# Substitutions in a minibinder against aq_1854

The target is the uncharacterized protein aq_1854 from *Aquifex aeolicus*.

Target sequence: VDHNLLQKGYEVYKKHCSACHIERATPEQIKKFRMMAMRGEKLPIAAPPMNEVSARVKKFYPGELEFITFVKDYITNPSREKGVCMPMAFKLFGVMPPIGKALSEEEKEAVAYWLYHNYKESWKEMMRKMHGKMMH

Starting binder sequence: SLSPEQQAAVDELAAAKELTEFGKILEKYKGNEDVTKSKAVLKRLHEKLKASNPDILEWFPGDDEETTLAAWFSN

All structures and binding effects described here are computed predictions that await experimental testing.

## I25V, P61G and T68Y

The combination of I25V, P61G and T68Y is expected to enhance affinity, and this mutant becomes the current lead. In binder helix 6, T68 has no stable partner, whereas the larger tyrosine reaches target M127 and H131. Loop residue 61 gives up target M127 and only grazes H131, while position 25 stays out of contact. The new aromatic packing plausibly helps, but the pose also shifts, and no substitution can be credited alone.

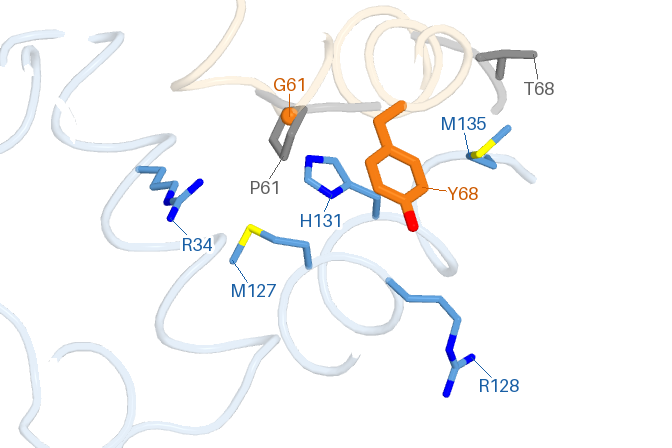
P61G and T68Y near target R34, M127, R128, H131 and M135, with old side chains gray, new ones orange and target residues blue. In every panel, a dashed line is a polar contact in that particular model; only those that persist from model to model count as bonds in the text.

## N32D

N32D leaves predicted affinity essentially unchanged and is not kept. Neither the amide nor the acid at this loop position holds a contact with the target.

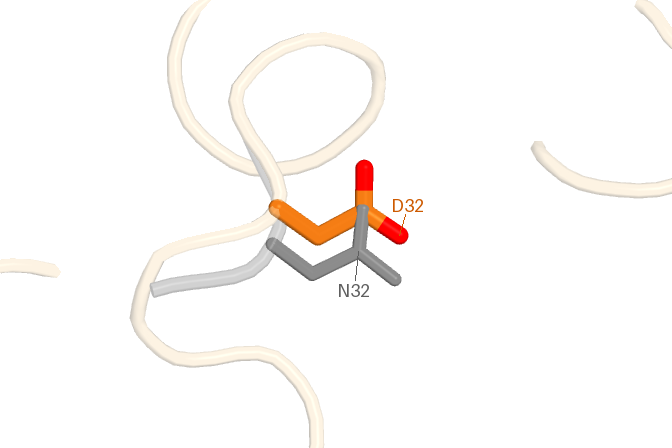
The N32D site, with no target residue close enough to show.

## E58Y and W59A

Together, E58Y and W59A are expected to reduce affinity sharply, so the current lead stands. In binder helix 5, E58 forms a salt bridge with target R56 and lies against M86. Binder W59 hydrogen-bonds to target R34 and nestles among M86, M88, A89 and L92. The mutant cannot be placed reliably on the target, which may reflect the lost charge pair, the lost indole ring or both.

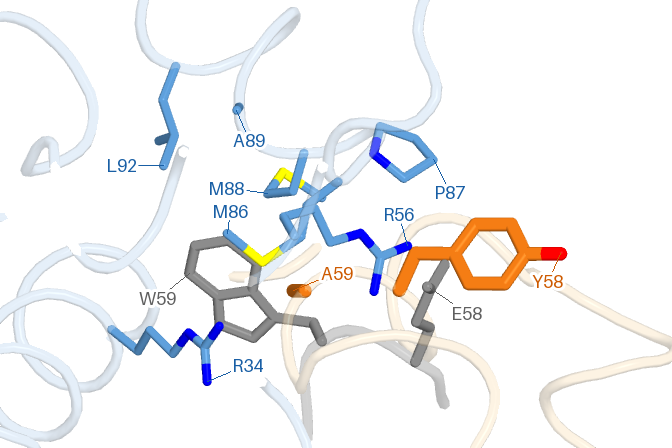
E58Y and W59A beside target R34, R56, M86, M88 and L92.

## F60M

A gain in affinity is predicted for F60M, which is carried forward. Both versions of this helix 5 residue touch target M38 and make a backbone hydrogen bond to H131. Next door, binder W59 gains contact with target M38 and a hydrogen bond to the R34 backbone, while other nonpolar contacts are exchanged. The flexible methionine may let the tryptophan seat more closely.

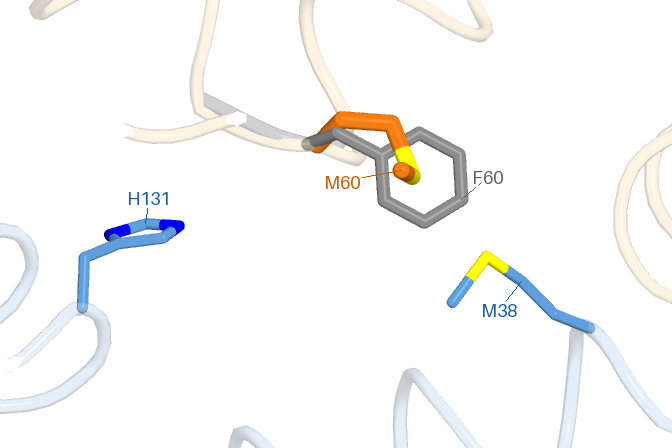
F60M with target M38 and H131.

## Q7E, M60F and Y68E

The mutant carrying Q7E, M60F and Y68E is expected to bind much more weakly and is dropped. Binder Y68 rests against target M127, R128 and H131, and glutamate keeps none of these contacts. M60F reverses the preceding favorable substitution, and binder W59 loses target M38. Position 7 in helix 1 makes no contact, so the other two substitutions are the likelier causes.

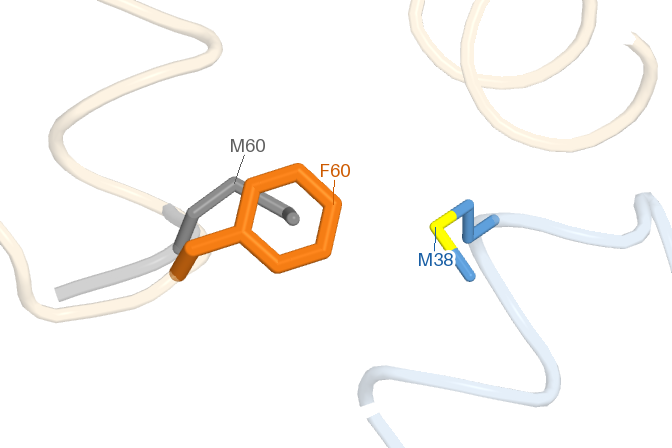
M60F next to target M38.

## T36S

T36S is expected to enhance affinity and joins the current lead. Neither residue at this helix 3 position engages the target. Elsewhere, binder L26 and K30 gain target M38 and M35, respectively, while binder M60 loses M38 and W72 loses a hydrogen bond to target H131. These exchanges do not clearly explain the gain.

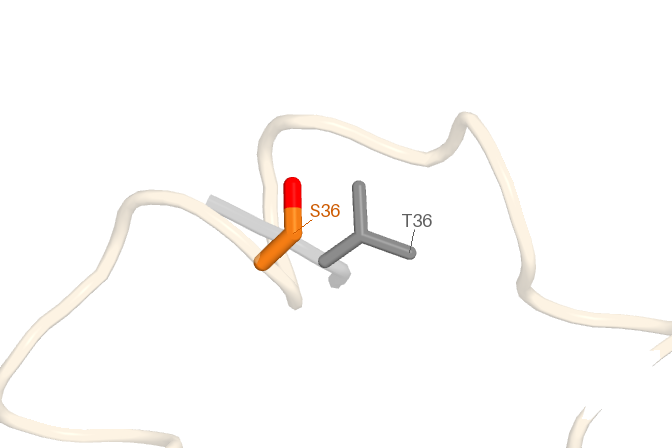
The T36S site, with no target residue near enough to draw.

## S3T and N32D

Pairing S3T with N32D has no appreciable effect on predicted affinity, and neither is retained. Both loop positions lack lasting target contacts before and after, consistent with the neutral result.

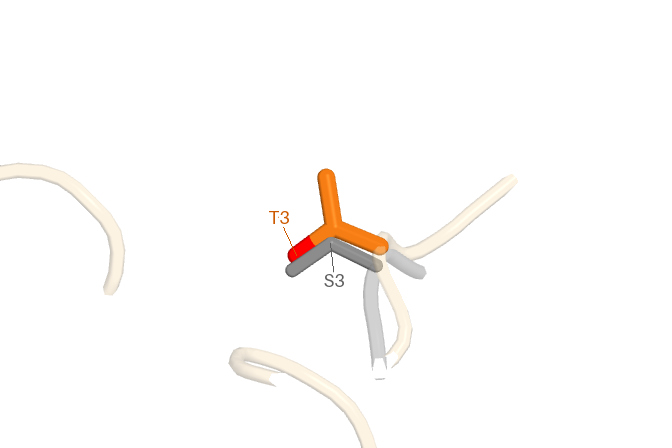
The S3T site, with no target residue in range.

## L13M and L42Y

Affinity is expected to rise with L13M and L42Y, and both enter the current lead. Position 13 in helix 1 stays off the interface, and position 42 in helix 4 loses a marginal contact with target M135. Elsewhere, binder W59 gains target A37, binder W72 gains target M130, and binder T67 hydrogen-bonds to target K133. The benefit appears indirect and cannot be assigned to either substitution.

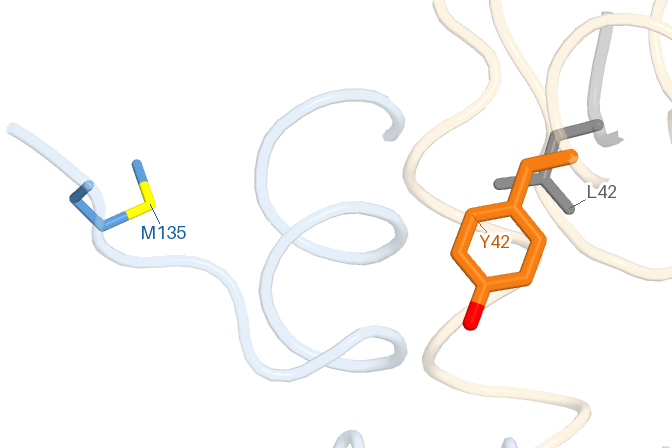
L42Y near target M135.

## G61L

G61L is predicted to be neutral for affinity, so glycine stays. Like glycine, leucine in this loop only skims target M127 and H131, suggesting that the extra nonpolar bulk finds little to grip. Binder D63 gains a salt bridge to target K59, while binder E27 loses one to target R39.

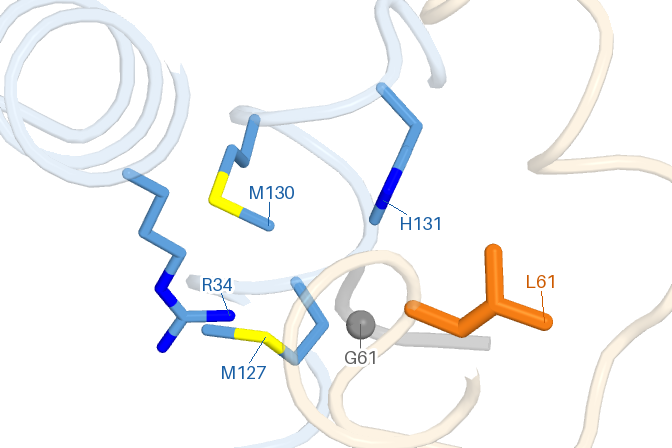
G61L with target R34, M127, M130 and H131.

## F22I and E27L

F22I with E27L, both in helix 2, is expected to reduce affinity, and the pair is set aside. Isoleucine preserves the contact with target M38, but leucine cannot replace the salt bridge from binder E27 to target R39. That bridge also disappears in the neutral G61L mutant, so its loss may be only part of the cause. The smaller side chain at position 22, or a hydrogen bond lost between binder W59 and target R34, could contribute.

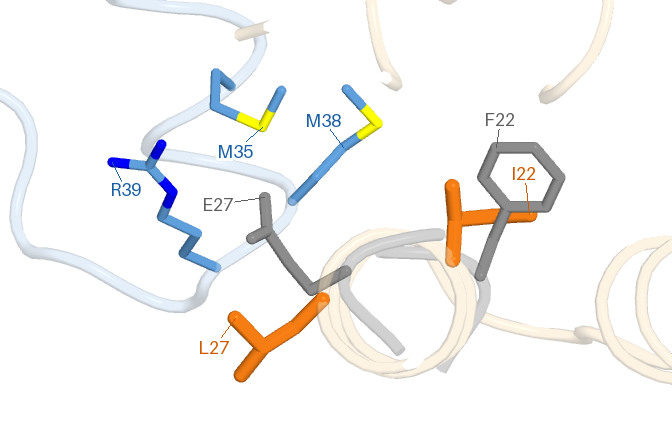
F22I and E27L facing target M35, M38 and R39.

## E33P, Y68S and W72Y

A large loss of affinity is predicted for E33P, Y68S and W72Y, leaving the current lead in place. In helix 6, binder W72 spans target K31, R34, M35, M38 and M130, and the smaller tyrosine misses R34 and M130. Binder S68 still touches target H131 but offers less surface. Binder P33 has no target partner, though proline could disturb helix 3. These effects cannot be separated.

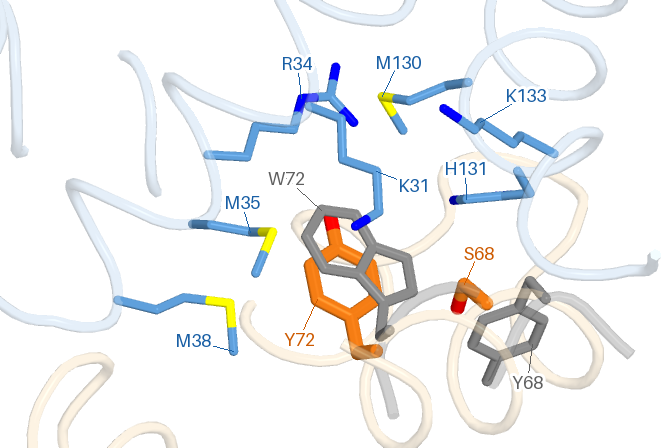
Y68S and W72Y among target K31, R34, M35, M38, M130 and H131.

## W72Q

On its own, W72Q is expected to reduce affinity greatly, and it is not adopted. Glutamine hydrogen-bonds to target H131 but surrenders all the packing of the indole, and the binder shifts. A polar contact appears to be a poor replacement for a broad ring lying against methionines and the aliphatic stems of lysine and arginine.

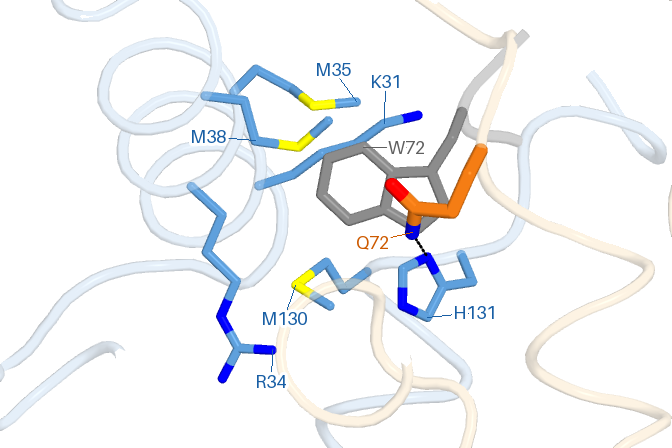
W72Q with target K31, R34, M35, M38, M130 and H131.

## E58F and W72S

Predicted affinity falls steeply with E58F and W72S, and the mutant is discarded. No dependable binding arrangement emerges. Phenylalanine cannot form the salt bridge to target R56, and serine is presumably too small to cover the patch around target M35 and M38.

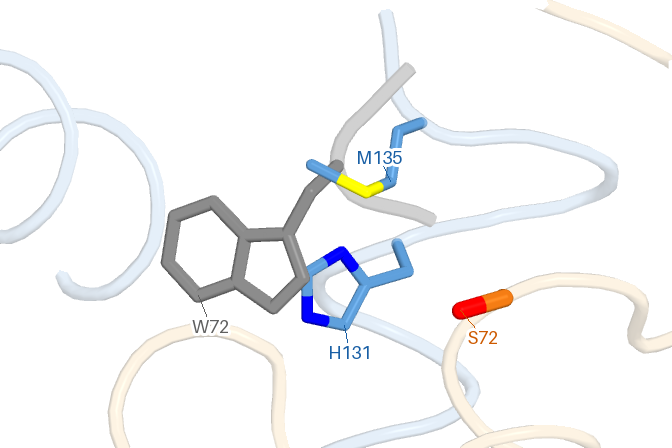
W72S near target H131 and M135, with the old binder overlaid on the new pose.

## W59M and W72V

Combining W59M and W72V is expected to reduce affinity severely, so both tryptophans stay. In the current lead, binder W59 reaches from target R34, A37 and M38 across to M86, M88, A89 and L92, and binder W72 covers the adjoining patch. Without these rings, the binder's placement becomes uncertain. Both replacements are nonpolar, which suggests that size and shape matter beyond hydrophobicity.

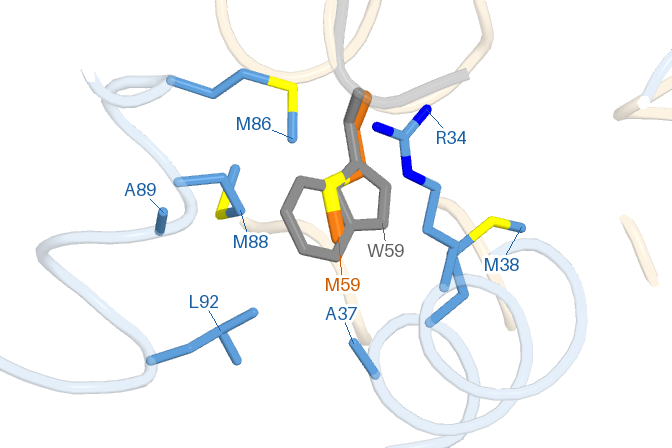
W59M amid target R34, A37, M38, M86, M88, A89 and L92.

## G61K

G61K probably reduces predicted affinity and is not taken up. Lysine only brushes target M127 and H131, and glycine's faint contacts with target R34 and M130 disappear. Since leucine is tolerated here, a positive charge near target R34 is a more plausible liability than bulk, although the contacts do not establish this.

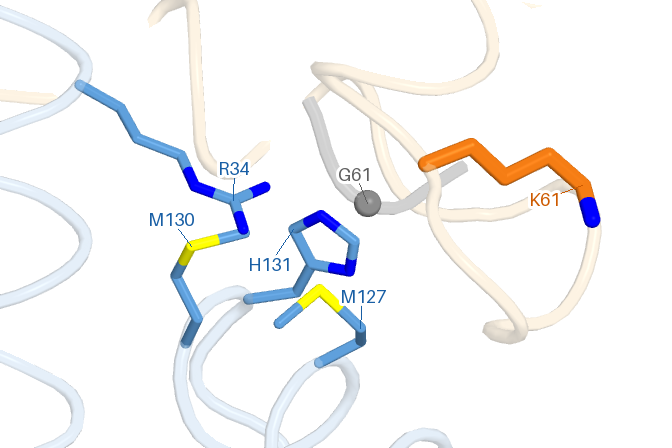
G61K beside target R34, M127, M130 and H131.

## The resulting design

The best design carries L13M, I25V, T36S, L42Y, F60M, P61G and T68Y. Its interface is modelled with confidence, and it is expected to bind far more strongly than the starting binder.

Final sequence: SLSPEQQAAVDEMAAAKELTEFGKVLEKYKGNEDVSKSKAVYKRLHEKLKASNPDILEWMGGDDEETYLAAWFSN

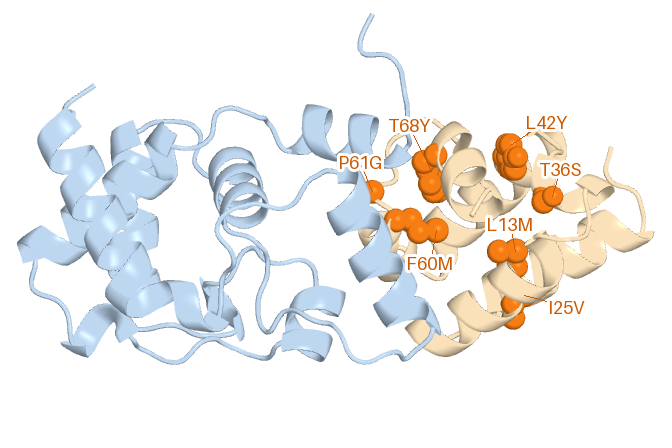
The final complex, with the target pale blue, the binder pale orange and side chains that differ from the start as orange spheres.

## What this target wants from a binder

The predictions favor large aromatic side chains against this methionine-rich surface. Binder W59 and W72 carry the interface, both touching target R34 and M38. The evidence is most direct for W72, since W59 is replaced only alongside other substitutions. In supporting roles, methionine is preferred to phenylalanine at binder position 60, tyrosine at 68 appears to suit target H131, and binder L19, F22 and L26 provide nonpolar cover for target M35, A37 and M38.

Around this core, the favored design keeps acidic residues at binder positions 58 and 27, opposite target R56 and R39, and a hydroxyl at 67 for target K133. Binder position 61 accepts glycine or leucine, but probably not lysine. The predictions argue against shrinking either tryptophan and, more tentatively because the substitutions come in groups, against replacing Y68 with a small or acidic residue or trading E27 or E58 for a hydrophobic one.